# Reading nanobody substitutions against an ArsD family protein

The surface this nanobody covers is built from helices and neighbouring loops, and mixes aromatic and aliphatic side chains with polar and charged ones. It belongs to an arsenic metallochaperone of the ArsD family from Finegoldia, of which the sequence below may be a single domain.

Target: MKMMIFENKVDENNLFENEMDNRNSVMLSFFLQKLRTKKIVVDRFKLNKNPEMFEQHGITQRIDDGMKLPITIVDGKIVLSGRYPKSYEILDFLHIDRNIFNQAYVNDKRKF

Starting nanobody: QVQLVESGGGLVQAGASLRLSCAASGSTYIKNLVETGWYRQAPGKQRELVAAIDSDDGLINYADSVKGRFTISRDRAKNMVYLQMNSLKPEDTAVYYCNFKYVYGGKLKQSWGQGTQVTVSS

In silico complex, binder last:
């Protein structure tokens, strides 16, 4: 199972202008680093750095047809567009147990 | 910057419990949190992760050595993070540090507390 995320260019000179998108991109990088420790790799492609991958996977046509970046693909199928996936969504799209990092034992009795 | 203050450490016997608390204050960057958690450092060892919570969805990562014994939790309204430590062992003896990771200027930044000592006697 293969996930790819196609993204807009991030303008490093205007990081505060798009604060939420920049935050979400950094959050993605942080979470993907944790997944890499579990031998799970997700590929990221940026519009200005990987235009050939956008063409190869039909993303350029989707954008021309009005689809908004970022676009997430799993096994060649678009599963999300117009925003970054959340950490739990990445796990769900890949059919990975949400407890991959969580303890299997739930401590509900201690909340009382 | 985010200021962090830990509390709840102490000297206990093996098998006992402690609850650590971490209060975060003094920053508009709390809305850009990525992860909050607890680390520890025993004498002569490198600082290691104990438990962390993803700020968006609450996914939790525990160190293998504490799974089943420790529970991390949070109160988002109060900017508090807690570590419930049960079935304490001498090897849990360390200074425990609260850690907040956040985004500022498009980069991942972090803040540390001063630490709270936990000592577990046999």
């Amino acid at each position: 199972m293969k996930m790819m995320i196609f993204e807009n260019k991030v303008d490093e000179n205007n990081l505060f202008e798009n604060e939420m998108d920049n935050r979400n991109s950094v959050m993605l990088s942080f979470f993907l680093q944790k997944l890499r420790t579990k031998k799970i790799v997700v590929d990221r492609f940026k519009l200005n750095k990987n235009p050939e991958m956008f063409e190869q996977h039909g993303i350029t046509q989707r954008i021309d047809d009005g689809m908004k970046l970022p676009i997430t693909i799993v096994d060649g199928k678009i599963v999300l567009s117009g925003r970054y996936p959340k950490s739990y969504e990445i796990l769900d799209f890949l059919h990975i147990d949400r407890n991959i990092f969580n303890q299997a034992y739930v401590n509900d009795k201690r909340k009382f | 910057q985010v200021q962090l203050v830990e509390s709840g450490g102490g000297l206990v016997q093996a098998g006992a419990s402690l609850r650590l608390s971490c209060a975060a204050s003094g920053s508009t960057y709390i809305k850009n949190l990525v992860e909050t958690g607890w680390y520890r450092q025993a004498p002569g060892k490198q600082r290691e992760l104990v438990a962390a919570i993803d700020s968006d969805d609450g996914l939790i990562n525990y160190a293998d050595s504490v799974k089943g014994r420790f529970t991390i939790s949070r109160d988002r309204a109060k900017n508090m993070v807690y570590l419930q430590m049960n079935s304490l062992k001498p090897e849990d003896t360390a200074v425990y540090y609260c850690n907040f990771k956040y985004v500022y200027g498009g980069k991942l930044k972090q803040s540390w507390g001063q630490g709270t000592q936990v000592t577990v006697s046999s």

All structures and effects on binding here are computed, not measured. Residues are numbered sequentially along each chain, not by an antibody scheme. Each mutant is made from the best design so far and compared with it. Substitutions always refer to the binder.

## 1. V34S + E35V

Is V34S + E35V predicted to bind better, worse or about the same? Worse. In CDR1, one substitution trades a hydrophobic side chain for a small polar one, and the other removes a negative charge. Neither the starting design nor the mutant is placed reliably on the target, so contacts cannot explain the loss. The start is retained.

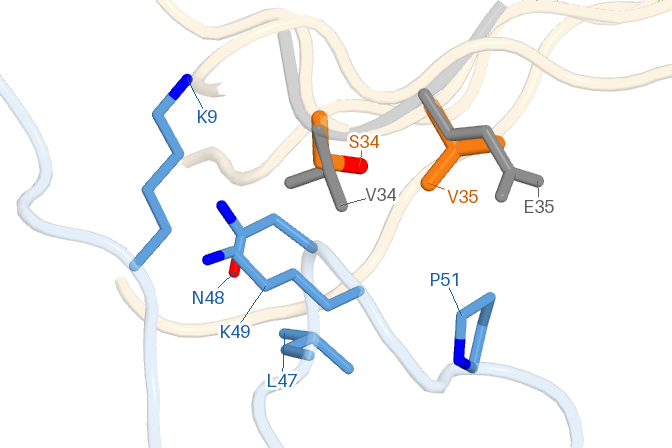
V34S + E35V near target Lys9, Leu47, Asn48, Lys49 and Pro51, with the old binder laid onto the new pose; in close-ups, old side chains are gray, new ones orange and target residues blue. Throughout, dashed lines are the polar contacts of just the one model drawn; the discussion ignores those that don't recur across predictions.

## 2. D57Q + G105R + G106E

Would you expect D57Q + G105R + G106E to help the binder engage the target? No, it is predicted to hinder engagement. CDR2 loses an acid, while two flexible CDR3 glycines become long, charged residues. The binding position remains uncertain, and the substitutions are dropped.

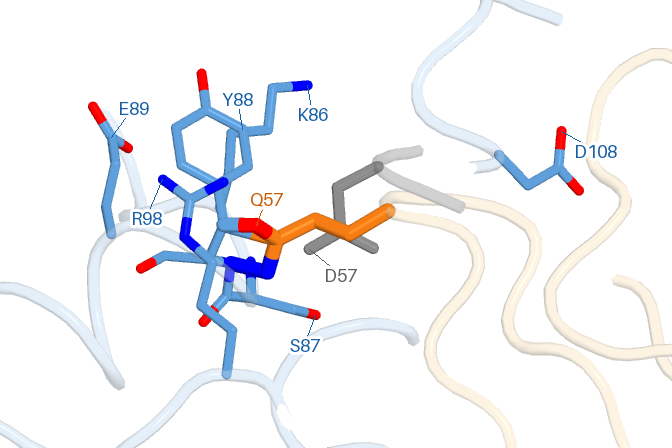
D57Q with target Lys86, Ser87, Tyr88, Glu89, Arg98 and Asp108.

## 3. V34W + I60L

How would you characterise the outcome of V34W + I60L? Predicted binding is impaired. Tryptophan adds a bulky ring to CDR1, and leucine moves a side-chain branch in CDR2. With no dependable model of the complex, neither can be singled out, and neither is kept.

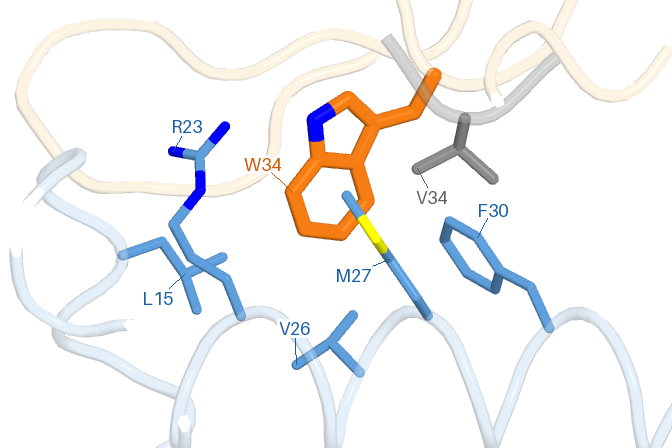
V34W with target Leu15, Arg23, Val26, Met27 and Phe30.

## 4. K31T + S55Q + G106V

Does K31T + S55Q + G106V make a better, worse or equivalent binder? A worse one, by prediction. CDR1 loses a positive charge, CDR2 gains a longer polar side chain, and CDR3 gains a branched one that restricts its backbone. No clear docking emerges, and the start stays.

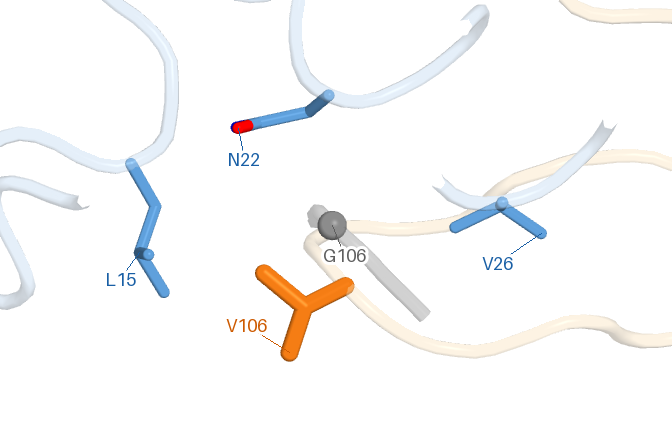
G106V with target Leu15, Asn22 and Val26.

## 5. I60Q + N61T + V103W

Should I60Q + N61T + V103W help engagement? No, the model expects it to hinder. The substitutions make position 60 polar and position 61 branched in CDR2, and add a large aromatic to CDR3. The placement is too uncertain to suggest a cause, and all are discarded.

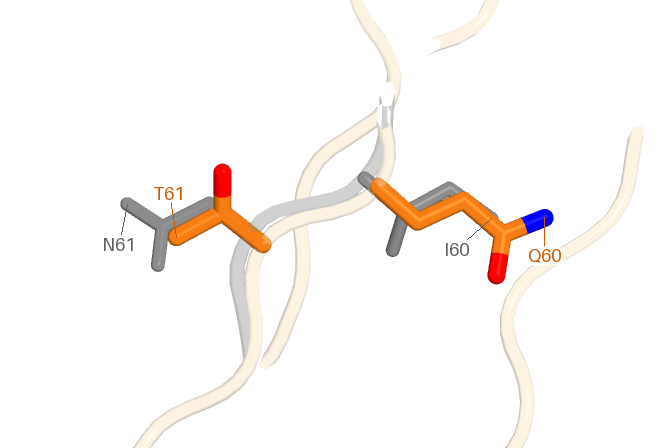
I60Q + N61T, with the old binder laid onto the new pose and no target residue close enough to draw.

## 6. D54F + L59E

What does D54F + L59E do to binding? It is predicted to impair it. The pair shifts a negative charge along CDR2, making position 54 aromatic and taking away the hydrophobic side chain at 59. There are no trustworthy contacts to compare, and the pair is set aside.

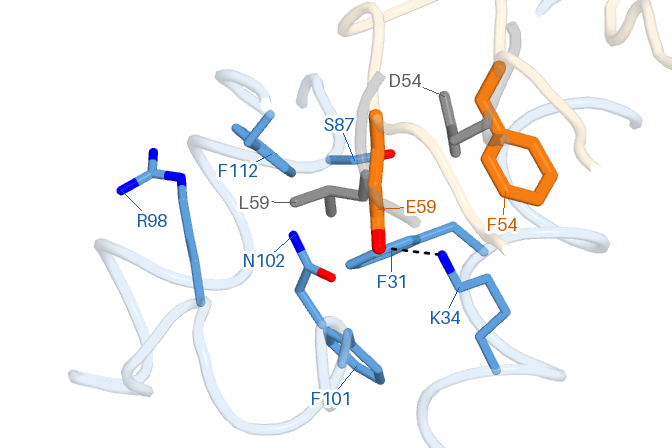
D54F + L59E with target Phe31, Lys34, Ser87, Arg98, Phe101, Asn102 and Phe112.

## 7. N32Q + D56R + V103W

How does N32Q + D56R + V103W compare: better, worse or equivalent? It is a worse binder in the model. A CDR1 amide lengthens, a CDR2 charge reverses, and CDR3 again receives tryptophan. Both mutants containing Trp103 fare worse, but neither isolates it or docks convincingly. The start remains the best design so far.

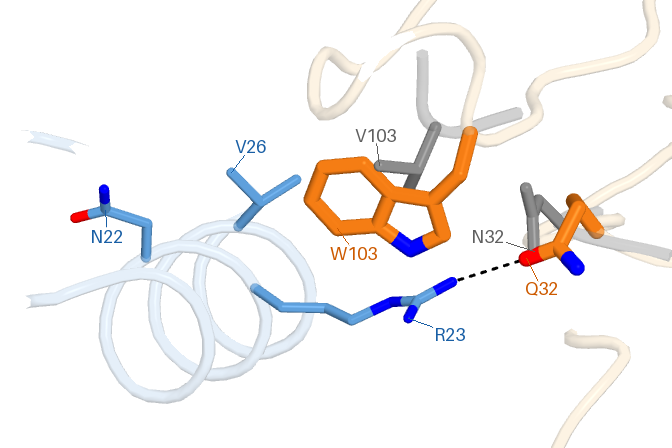
N32Q + V103W with target Asn22, Arg23 and Val26, the old binder laid onto the new pose.

## 8. G105R

Would you expect G105R to help? No, it is predicted to hinder engagement, and it is not kept. This isolates one substitution from mutant 2. Glycine allows backbone angles that are unfavourable for arginine, so CDR3 may need that freedom here, although the unresolved binding position leaves this a guess.

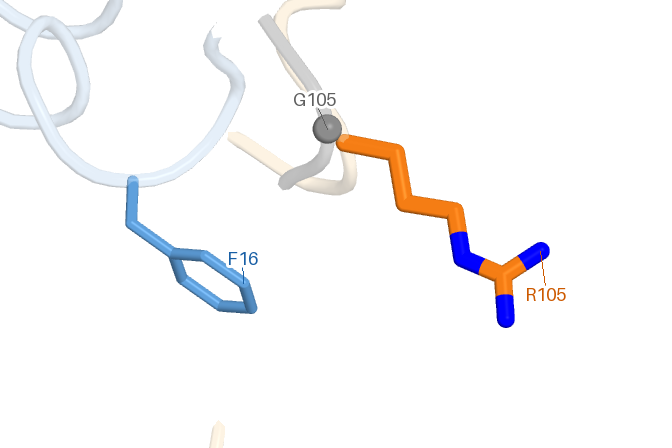
G105R with target Phe16.

## 9. G58V

How would you describe the outcome of G58V? Predicted binding improves greatly. The binder now takes a well-defined position, with Val58 in CDR2 resting against target Tyr88 and Arg98.

Glycine has no side chain to offer. Valine supplies a compact hydrophobic group, suited to a tyrosine ring and the hydrocarbon stem of an arginine, and it may also steady the loop. The gain belongs to this substitution alone, and the mutant becomes the best design so far.

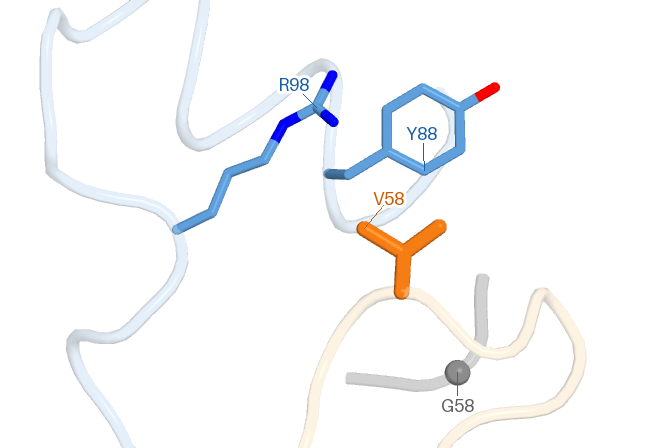
G58V with target Tyr88 and Arg98.

## 10. V34I

Is V34I better, worse or equivalent? Equivalent, as predicted. Val34 in CDR1 lies against target Met27 and Phe30, and isoleucine meets the same residues, although the binder shifts. This hydrophobic patch appears to tolerate an extra carbon without rewarding it. Val34 stays.

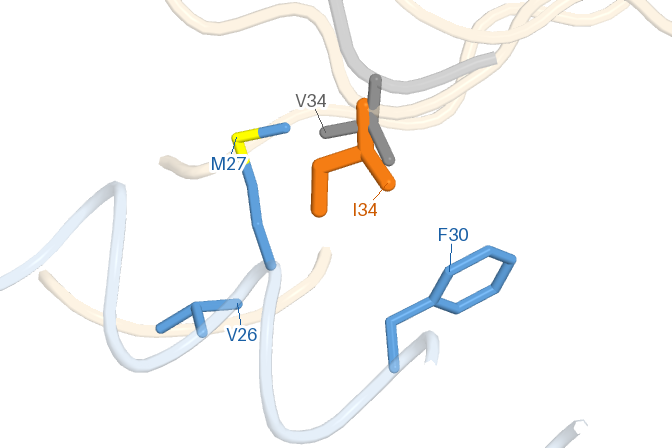
V34I with target Val26, Met27 and Phe30.

## 11. V58L

Should V58L help the binder engage? No, it is expected to hinder engagement. Leucine keeps valine's contact with target Tyr88 but loses Arg98. The binder moves, and its neighbouring Leu59 comes away from both Tyr88 and Arg98.

Hydrophobicity alone is evidently not enough. Since valine outperforms both glycine and leucine, position 58 seems to need a side chain compact enough to leave Leu59 seated. Val58 is retained.

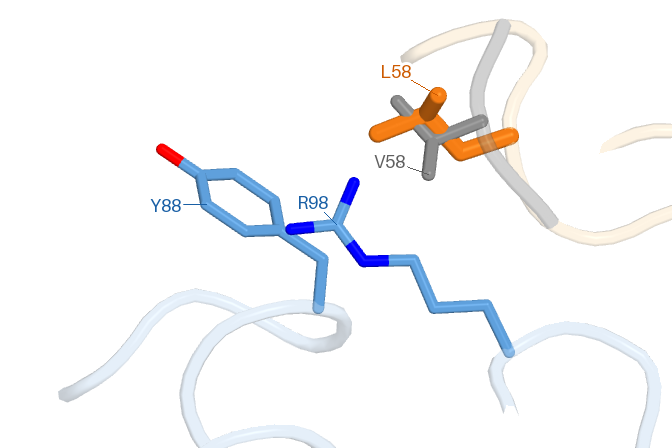
V58L with target Tyr88 and Arg98.

## 12. L33S + G106K + L108V

What is the binding outcome of L33S + G106K + L108V? Predicted binding improves. In CDR1, Ser33 only grazes target Met27, as leucine did. In CDR3, Val108 preserves leucine's contact with target Phe30. Where Gly106 merely brushed target Val26, lysine also reaches lightly to Val10, Glu12 and Asn22. The binder shifts, and its Gly105 backbone gains a hydrogen bond to target Asn22.

A positive charge near Glu12 and the new hydrogen bond are plausible contributors, but no substitution can be credited separately. All three are carried forward.

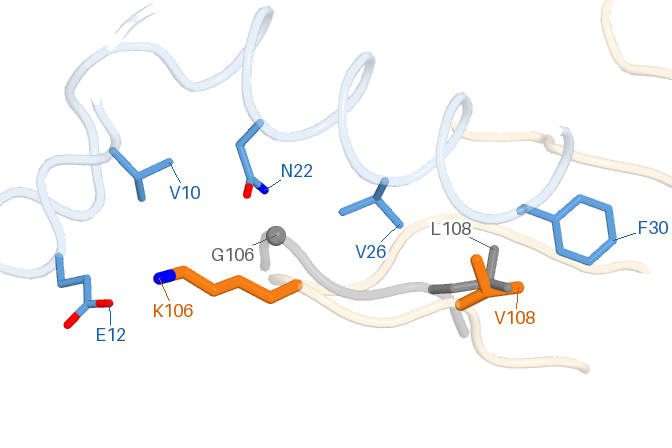
G106K + L108V with target Val10, Glu12, Asn22, Val26 and Phe30.

## 13. K107E

Does K107E give a better, worse or equivalent binder? The prediction is equivalent. Lysine and glutamate at this CDR3 position both just skim target Val26. Reversing the charge probably matters little because neither has a charged partner on the target. Lys107 stays.

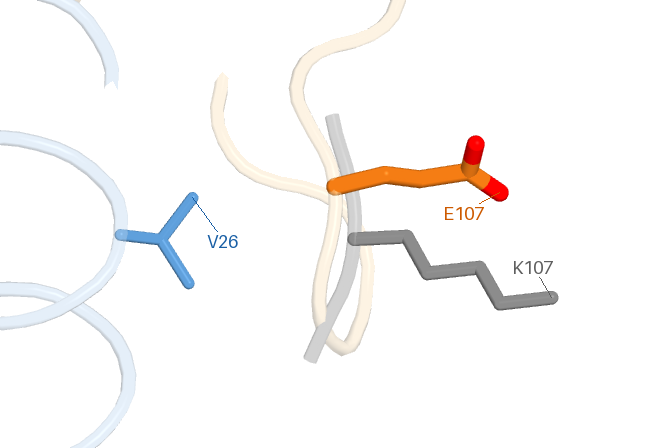
K107E with target Val26.

## 14. D56G + I60V

Would you expect D56G + I60V to help engagement? No, it is predicted to hinder it severely. In CDR2, Asp56 forms a salt bridge with target Lys86 and lies against Tyr88, whereas glycine makes no lasting contact. Ile60 has a backbone-to-backbone hydrogen bond with target Asn102, while valine only brushes Asn102 and Gln103.

The binder shifts, and its Leu59 leaves target Ser87, Tyr88 and Leu91. New contacts from binder Val34 to Met27, Val58 to Ser87 and Leu59 to Lys34 do not compensate. Losing the salt bridge may unseat CDR2, though either substitution could be responsible. Both are rejected.

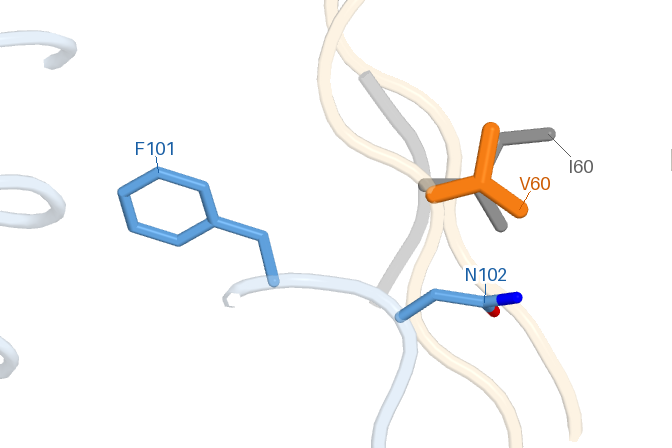
I60V with target Phe101 and Asn102.

## 15. V34M + K107R

How would you characterise the effect of V34M + K107R? Binding is impaired in the model. Val34 now contacts target Phe30, and methionine adds Met27. Arg107 grazes target Val26 just as lysine does. However, the binder moves and its Gly105 loses the hydrogen bond to target Asn22.

Since position 107 tolerates a charge reversal, the longer side chain at 34 is the likelier cause, though it is not tested alone. An added local contact can come with a loss elsewhere. Neither substitution is kept.

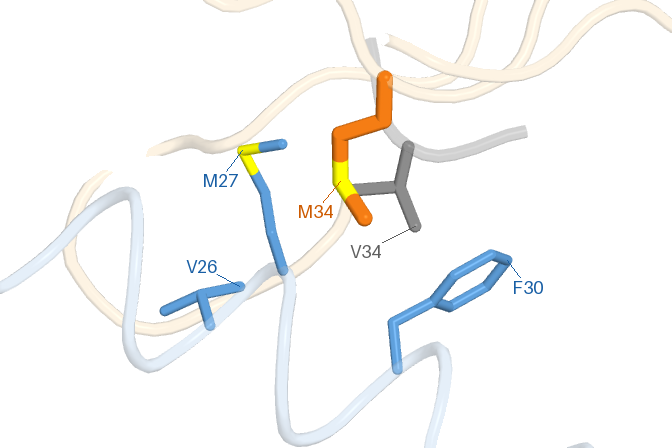
V34M with target Val26, Met27 and Phe30.

## 16. I60T + K106R

Is I60T + K106R better, worse or equivalent? It is predicted to be a better binder. Threonine gives up the backbone hydrogen bond from position 60 to target Asn102 and only lightly touches Phe101 and Asn102. In place of lysine's glancing contacts, Arg106 settles against target Glu12 and Leu15. Binder Lys67, in the framework, also gains contact with Asn102.

Arginine's broad, positively charged end may suit a spot with both an acid and a hydrophobic residue, although no salt bridge is modelled and the two substitutions are not separated. The hydrogen bond at 60 appears dispensable, which points more towards D56G as the trouble in mutant 14. Both substitutions are kept.

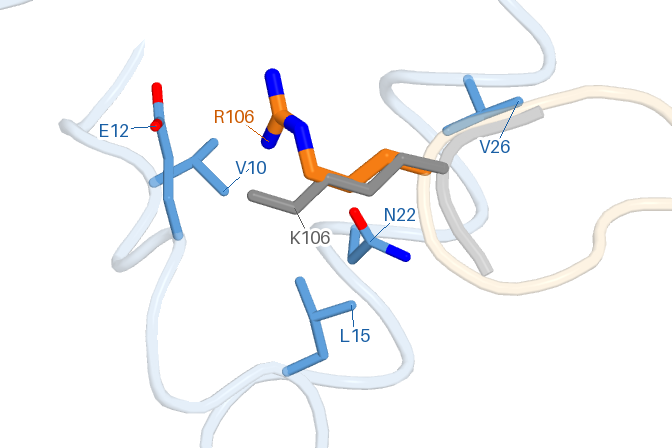
K106R with target Val10, Glu12, Leu15, Asn22 and Val26.

## The resulting design

The best design overall is mutant 16, carrying L33S + G58V + I60T + G106R + L108V. It is predicted to bind far better than the start, with a confidently modelled interface.

Final sequence: QVQLVESGGGLVQAGASLRLSCAASGSTYIKNSVETGWYRQAPGKQRELVAAIDSDDVLTNYADSVKGRFTISRDRAKNMVYLQMNSLKPEDTAVYYCNFKYVYGRKVKQSWGQGTQVTVSS

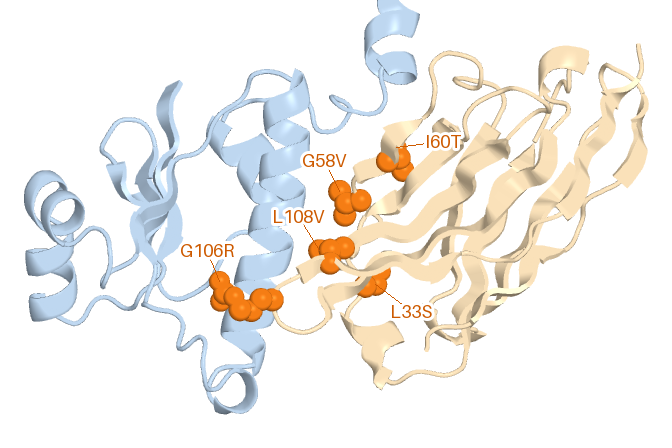
The whole final complex, with the target pale blue, the binder pale orange and side chains that differ from the start as orange spheres.

## What this target wants

Around target Tyr88, the predictions favor a closely fitted CDR2. The clearest preference is compact, hydrophobic Val58 against Tyr88 and Arg98. Beside it, binder Leu59 lies among target Phe31, Ser87, Tyr88, Leu91 and Arg98, and acidic Asp56 pairs with Lys86. Binder Asn61 and Lys67 extend the interface to target Phe101 and Asn102.

Around target Phe30, they favor modest hydrophobic side chains: valine or isoleucine at binder position 34, with valine at 108. Binder Glu35 and Lys101 also lie against that ring, and Glu35 forms a salt bridge with target Lys34. Nearby, binder Asn32 hydrogen-bonds to target Arg23, and Val103 rests on Arg23 and Val26.

At the CDR3 tip, they favor Gly105, whose backbone bonds to target Asn22, and a long basic residue at 106 facing Glu12 and Leu15, though the latter is only tested alongside other changes. Position 107 accepts either charge.

The predictions argue against glycine or leucine at 58 and arginine at 105. Less certainly, because these changes come in combinations, they discourage removing the acids at 35 and 56, putting a charge at 59, and placing tryptophan at 103 or anything larger than isoleucine at 34.